The target is an Mce-associated membrane protein from Pseudonocardia, possibly a single domain of it: MTTALLRSALLVALLCAASCSTATAPPEPTTTPPTSDPAAEALAAYERFWTVTDSALAAPGSRDWLPDLRGVATGPALDSLVTDVENYASLPAHTEGQVTRDPAVQQVLGTRVQIVDCVDLGDSRLVSDTTGAVLDDLTNRVPRYRFRAEVVSTNSQWLVERAVPALDEPC

The starting design is an 82-residue minibinder: MSPRERIERRLEELMRELGLSPEVREELKRRFLSSMAHVFILAPDGEAYVFMKSSGRVRKLDSSRAAERDPGDPSFVLARRR

A model of the two together, with the target as the first chain:
């Protein structure tokens, strides 16, 4: 007999009163609207770019990444990223581990924003799909360095146009 | 010499050892400088050379079969073995 569903109905009927109280605290007005702040738009686009890029390089052969890459990059950055994903898939190899970043807006030039970042490779590593071996030189690499990027607005879409490592600039 | 200058010199040495033309070397250097990945891949003669950007070390993948690419693609150069 599976008819024991009605015993839980003894809940106190004060459910709706608490819900109404929470509507008086909308998000703080300290949040800047995204459409009026090119610096904030560019930082968000830069973060989306790395989210997609890191996902692609972690599993380069898992699918066709081109549509995702076009959603976050353009110009030289897109061309380079497509090549890198194809190269990793051809080895075959993938990235494991996490990279951390500290990006900041350096300059806003209308529809172009320049970003300076400090990347820390952390435990990030290139791993062979065939052998499971680490292909990086973890002992001799430069573990933390400047990264410079240019984010542009085209057709109301913010995309990374250039992202260049500065390996001789530790941070 | 800075780490970047040392690494770029190692790449140039590799490309010259592989017999790549000046035009191909210039294009590959341009792509190397704009690449975001930890490694840069050259595939002359259908064999892959993994150049590790963080150290300037090179690993040849003896059993690797890099996907054959359009011979006109400057990212991968298929050079004939002699």

The site combines a helical stretch of the target from P76 to L91, a hydrophobic pocket lined by F49, W50, A77, L81, F147 and A163, and a loop from V134 to V142 carrying the acidic D136 and D137. All structures and binding effects described here are computed predictions, not measurements. Each candidate mutates the current lead, initially the starting design, and is compared with it.

## Candidate 1: M36Q, S54A

Binder M36 fills the target's hydrophobic pocket, and S54 rests against target R141. Mutating both is predicted to be neutral, so the lead is unchanged. Q36 still touches target F49, W50 and L81 and hydrogen-bonds to the A77 backbone, while A54 forms a backbone hydrogen bond with target V142. These gains may offset the lost contacts with F147 and A163.

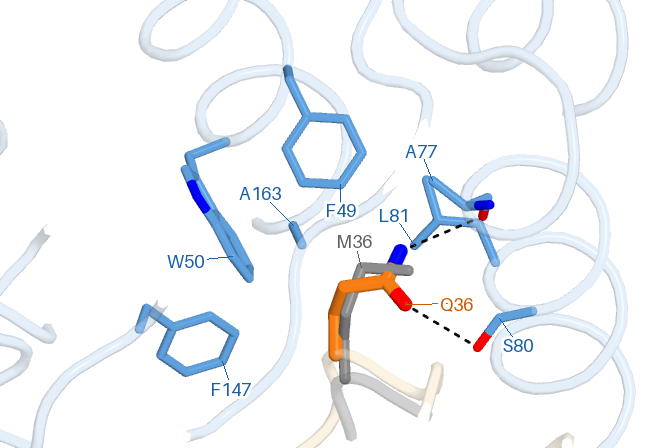
M36Q beside target F49, W50, A77 and L81, with the old side chain gray, the new one orange and target residues blue. Only one of the repeated predictions is pictured each time, with dashes for its possible hydrogen bonds; the description keeps to bonds found in a majority of the models.

## Candidate 2: M36I, V39I, S55R, S64Y

Besides the pocket methionine, these mutations replace V39, which lies against target Y88 and L126, S55, which meets D137, and S64, which grazes S90 and L91. Together they are predicted to diminish binding sharply. No reliable binding mode emerges, and no single mutation can be blamed.

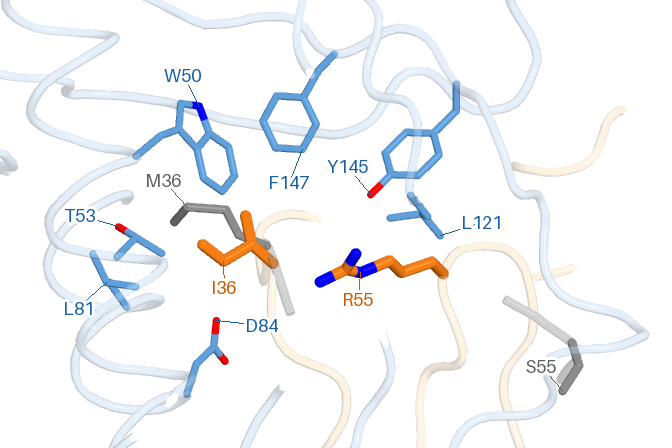
M36I and S55R, with target W50, L81, L121 and F147.

## Candidate 3: A37P, H38N, L61A, A66P

The backbones of binder A37 and H38 hydrogen-bond to target D84 and Y88, respectively. L61 brushes target L91, and A66 has no stable partner. This set is predicted to be strongly deleterious, leaving the binder's placement uncertain. Proline lacks a backbone NH, so P37 might forfeit the bond to D84, although it is not tested alone.

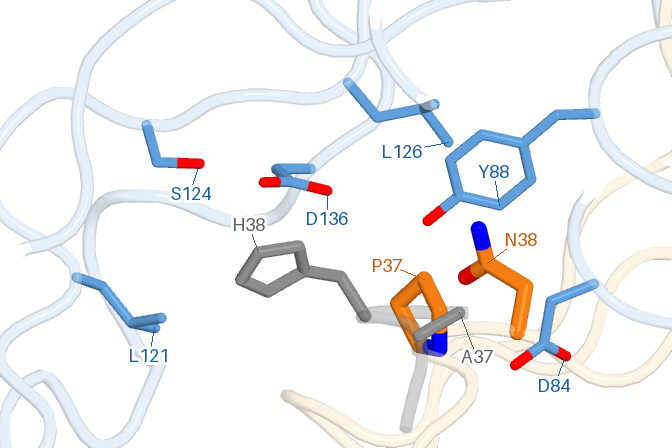
A37P and H38N overlaid on the earlier design's pose, near target D84, Y88 and D136.

## Candidate 4: I41M, S55R

Binder I41 sits against target N87 and L91, and S55 against D137. A large predicted loss of binding follows, with no well-defined complex. S55R also appears in candidate 2, which hints that arginine is too bulky here despite the nearby acid, but I41M could equally be responsible.

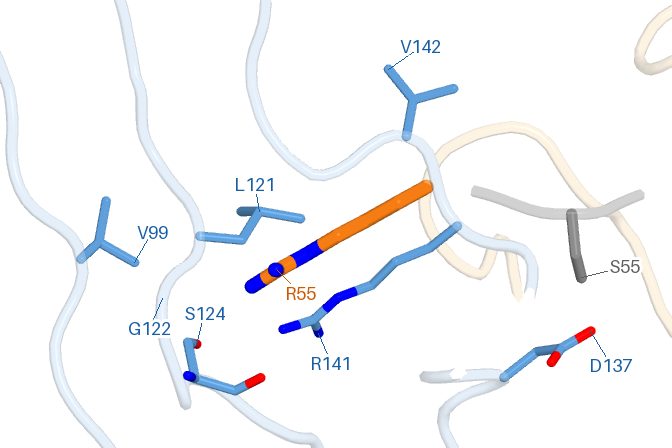
S55R overlaid on the earlier design's pose, near target D137, R141 and V142.

## Candidate 5: R31G, M52L, R69E, F76H

Binder R31 skims target T83, M52 contacts L135 and D136, and F76 leans on N87. R69 forms a salt bridge with target E86 and a hydrogen bond with N87. The combination is predicted to be highly deleterious and cannot be placed with confidence. Charge repulsion between E69 and target E86 may contribute, as may helix destabilization by G31.

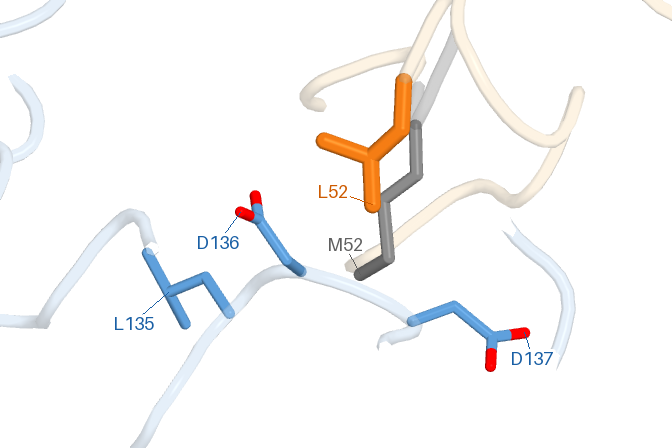
M52L with target L135, D136 and D137.

## Candidate 6: M36F, V39E, R59I, A66S

The pocket methionine, the valine beside target Y88 and the free A66 are mutated along with R59, which lies along target L135. The result is predicted to diminish binding, and its geometry is unresolved. Burying a charge at position 39 is one plausible cost among several.

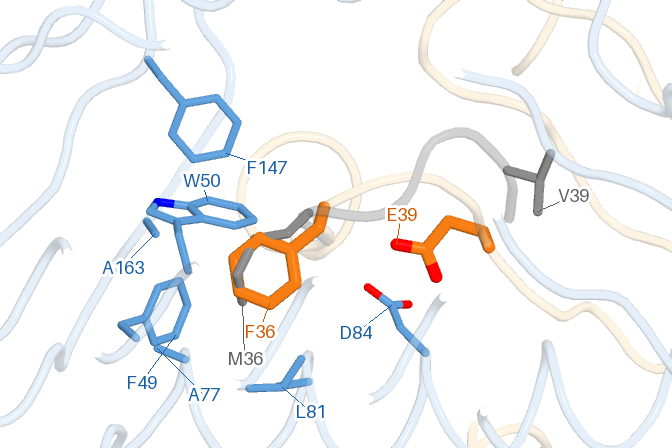
M36F and V39E, with target F49, W50, L81 and D84.

## Candidate 7: R4W, S35Q, M36I, V39W

Binder R4 touches target D168 and S35 hydrogen-bonds to D84, while M36 and V39 supply hydrophobic contacts. Replacing all four is predicted to be deleterious. Without a dependable model of the complex, crowding by W39 or a poor fit of the branched I36 remains conjecture.

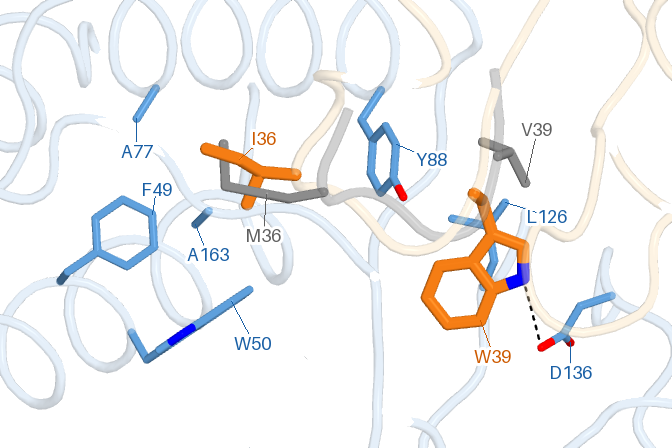
M36I and V39W, with target F49, W50, Y88 and L126.

## Candidate 8: R59W

Only binder R59, the neighbor of target L135, changes. Tryptophan here is predicted to diminish binding and yields no trustworthy arrangement of the chains. Although L135 is hydrophobic, the position may suit a slender, flexible, charged side chain better than a rigid ring.

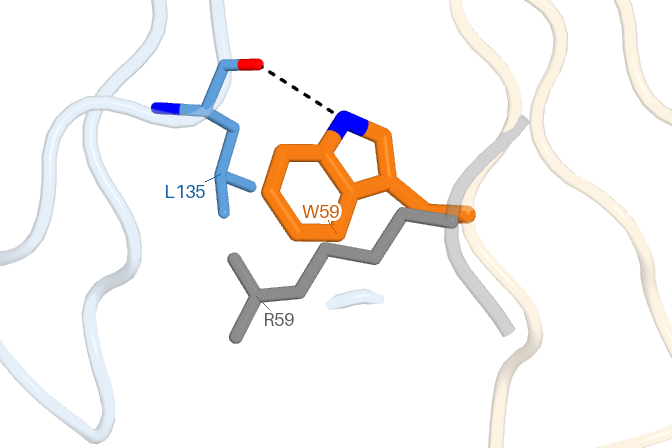
R59W beside target L135.

## Candidate 9: M36F

This candidate isolates the mutation of the pocket methionine to phenylalanine, which is predicted to be deleterious. F36 reaches the same pocket residues, while binder R69 loses its salt bridge with target E86. The contacts do not readily explain the decline, but a rigid ring may fit less comfortably than the flexible chains of methionine or glutamine.

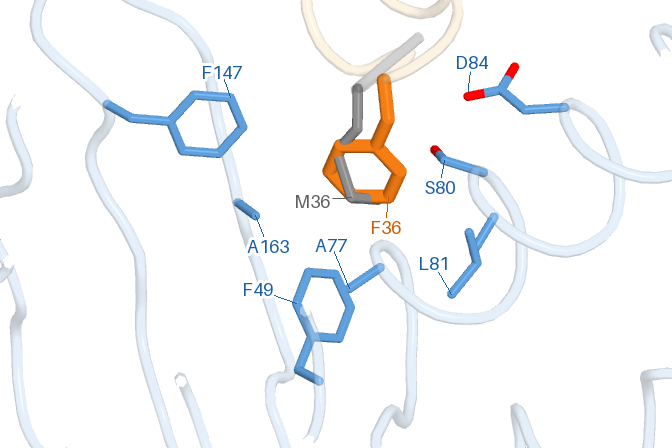
M36F among target F49, A77, L81, F147 and A163.

## Candidate 10: S34E, R59K

Binder S34 makes a backbone hydrogen bond with target S80, and R59 contacts L135. The pair is predicted to boost binding and becomes the current lead. E34 forms a salt bridge with target R162, and K59 stays against L135 while hydrogen-bonding to the V134 backbone. Either polar gain could account for the benefit, which comes despite loss of the bridge between binder R69 and target E86.

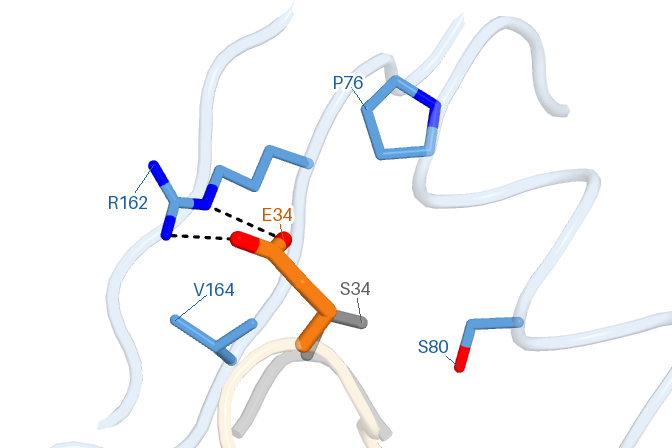
S34E with target P76, S80, R162 and V164.

## Candidate 11: R31T, E34W, K59F, A79Y

Both new residues are replaced: E34, paired with target R162, and K59, bonded to V134. So are R31, near target T83, and A79, at the fringe of T83, E86 and N87. The predicted effect is severely deleterious, and the binder shifts. W34 only grazes R162, F59 retains just the L135 contact, and T31 and Y79 find no lasting partners. Losing both polar links probably contributes.

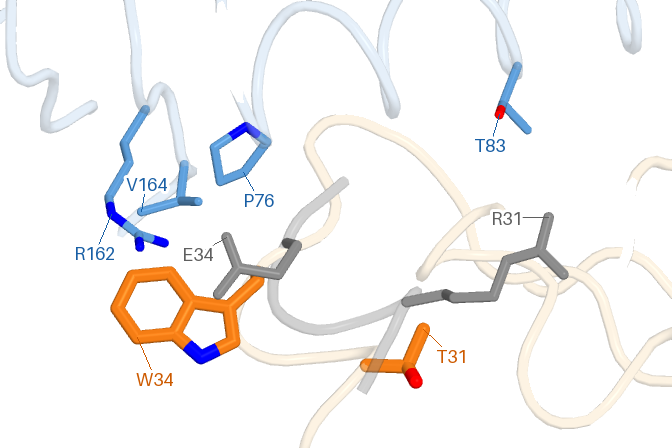
E34W and R31T, with target P76, T83, R162 and V164.

## Candidate 12: V39T

In the current lead, binder V39 rests against target Y88. Threonine, similar in shape but polar, is predicted to diminish binding. T39 hydrogen-bonds to Y88 and touches target L126, and other polar contacts appear elsewhere. The cost of stripping water from a hydroxyl in a hydrophobic setting may outweigh these gains.

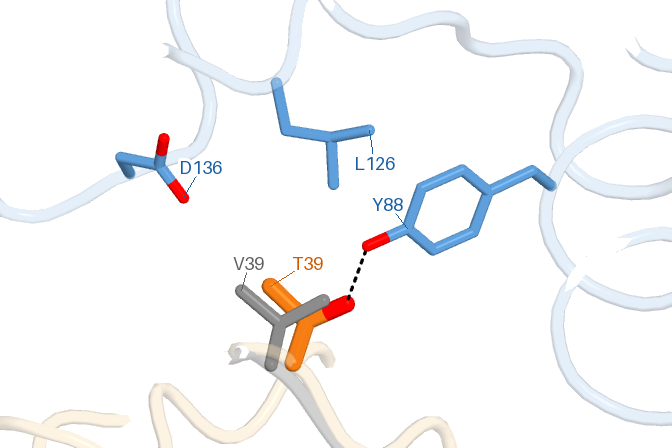
V39T with target Y88, L126 and D136.

## Candidate 13: A79G

Binder A79 makes only glancing contact with target T83, E86 and N87. Removing its methyl group is predicted to be neutral, and the mutation is not retained. G79 has no persistent partner, while binder R69 picks up target S90. The alanine side chain seems to contribute little.

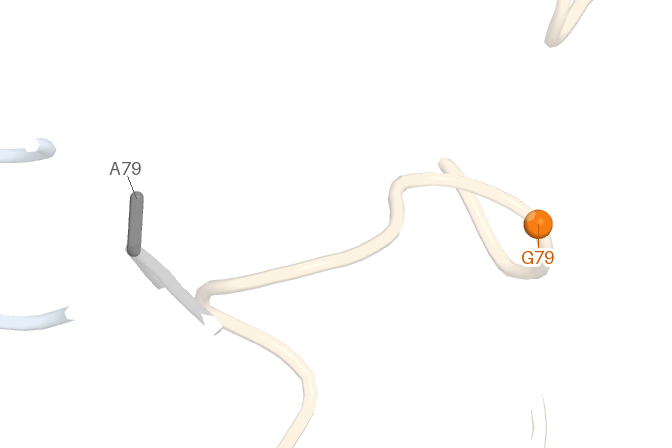
A79G, with the old binder overlaid on the new pose and no target residue close enough to draw.

## Candidate 14: M52Q

Binder M52 lies against target D136 in the acidic loop. Glutamine is predicted to be beneficial, and this candidate takes over as the current lead. Q52 hydrogen-bonds to the backbone of target D137 and contacts D137 and R141. An amide probably suits this polar loop better than methionine, adding hydrogen bonding at a similar length.

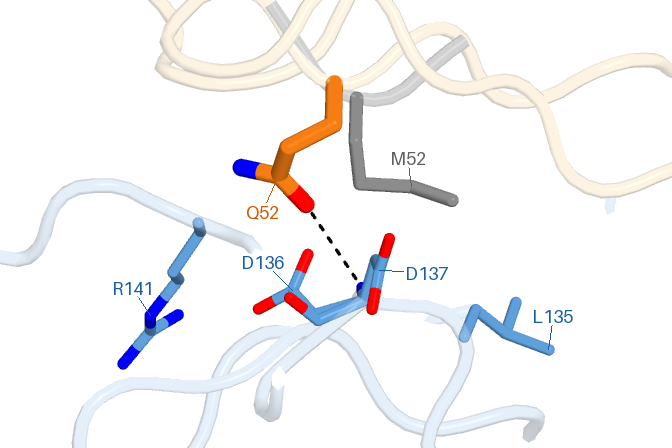
M52Q with target L135, D136, D137 and R141.

## Candidate 15: R4K, A48V, S54Q, A66V

Binder R4 has a salt bridge and a backbone hydrogen bond with target D168, and S54 bonds to the V142 backbone. A48 and A66 lie at the edge of target L91, with A66 also near S90. Predicted binding is essentially unchanged, so the lead stays. K4 touches D168 without either bond, Q54 bonds to target V142 and Y145, and both valines remain peripheral. Gains and losses may cancel.

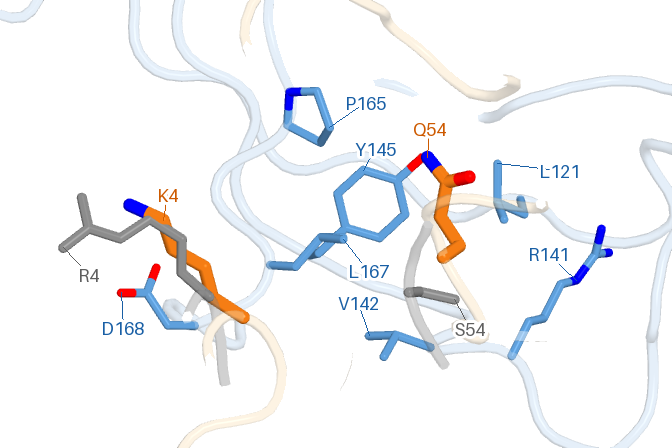
S54Q and R4K, with target V142, Y145, L167 and D168.

## Candidate 16: P3L, H38P, P44V, A66F

Binder P3 scarcely reaches target D168, H38 contacts L121 and hydrogen-bonds to D136, P44 has no regular partner, and A66 skirts S90 and L91. These mutations are predicted to boost binding, and all enter the current lead. L3 meets target L167, and F66 covers N87, S90 and L91; they add backbone hydrogen bonds with D168 and S90, respectively. P38 keeps the L121 contact, binder Q52 now bonds to D136, and V44 stays clear of the target. Extra hydrophobic burial is a likely reason, though no mutation is isolated.

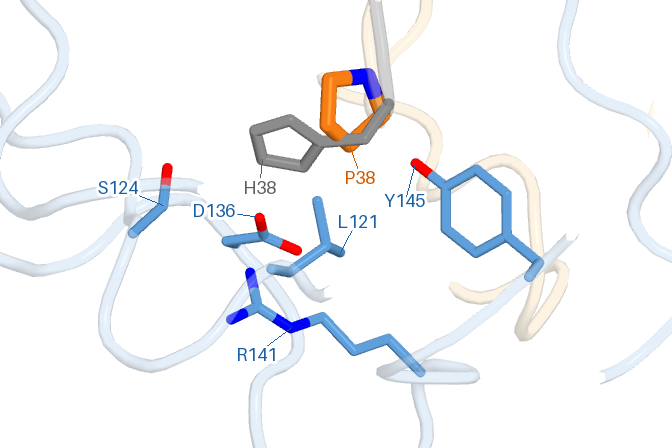
H38P with target L121, S124, D136 and R141.

## Candidate 17: R65P

Binder R65 lies against target S90 and P92 and shares a backbone hydrogen bond with S90. Proline is predicted to diminish binding greatly. P65 touches only target L91, and the distant bridge from binder E34 to target R162 also disappears. Proline cannot donate a backbone hydrogen bond and restricts the loop, which may unsettle the wider interface.

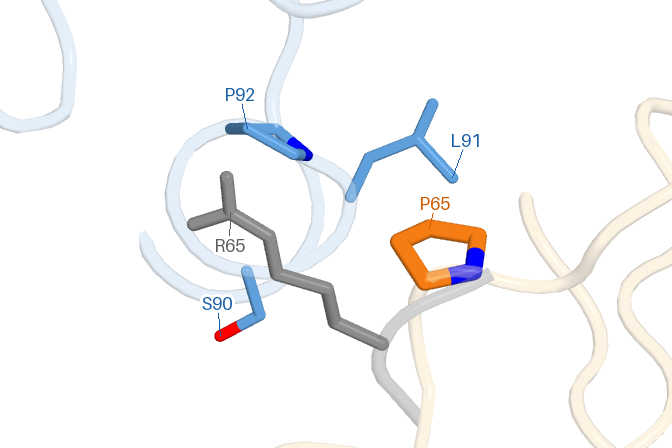
R65P, with the old binder overlaid on the new pose, near target S90, L91 and P92.

## Candidate 18: S35R, A48F, F66M, R69I

Binder S35 lightly contacts target S80 and A163 to P165, and A48 borders L91. F66 covers target N87, S90 and L91, while R69 bonds to E86 and S90. The set is predicted to be strongly deleterious, and no credible complex results. Removing both the ring and the arginine from the target's helix may be costly, as may the added bulk at 35 and 48.

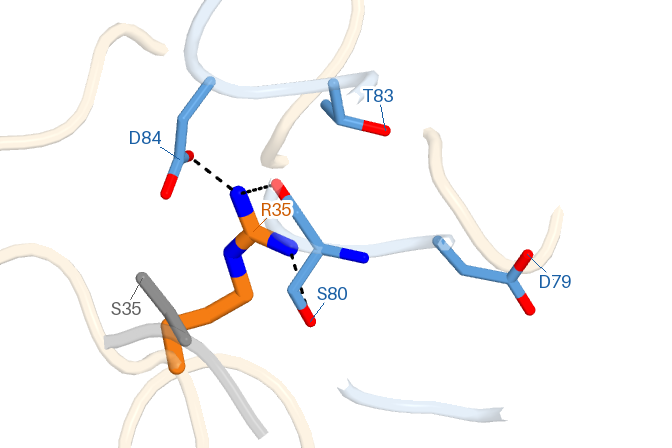
S35R with target D79, S80, T83 and D84.

## What the predictions favor

Candidate 16 is the best design overall. It carries P3L, S34E, H38P, P44V, M52Q, R59K and A66F, has a confidently modelled interface, and is predicted to bind far better than the starting design.

Its sequence is: MSLRERIERRLEELMRELGLSPEVREELKRRFLESMAPVFILAVDGEAYVFQKSSGRVKKLDSSRFAERDPGDPSFVLARRR

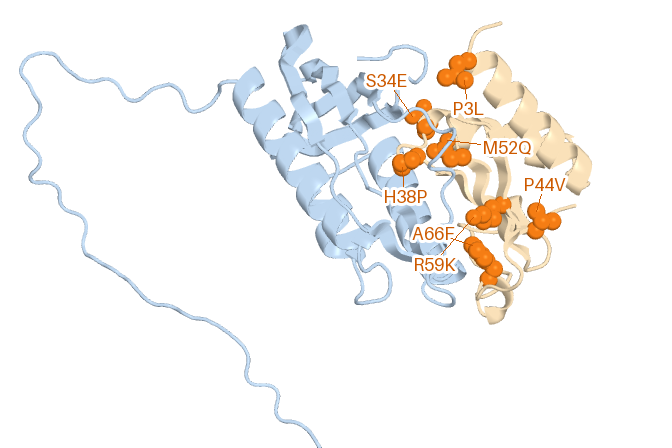
The final complex, with the target pale blue, the binder pale orange and side chains that differ from the start as orange spheres.

At the hydrophobic center, the predictions favor a flexible methionine at binder position 36 for the pocket around target F49, A77 and L81, and a small nonpolar valine at 39 against Y88. Along the target's helix, the best design places I41, L61 and F66 against L91, with backbone hydrogen bonds from 65 and 66 to S90 and R69 facing E86.

Polar parts of the target favor polar partners. Glutamine at binder position 52, facing target D136 and D137, is the best-supported single gain. Glutamate at 34 for target R162 and lysine at 59 for the V134 backbone are supported as a pair, and leucine at 3 against target L167 only within a larger set.

The predictions argue against phenylalanine at 36, threonine at 39, tryptophan at 59 and especially proline at 65, each deleterious alone. Arginine at 55 is suspect, though it is tested only alongside other mutations.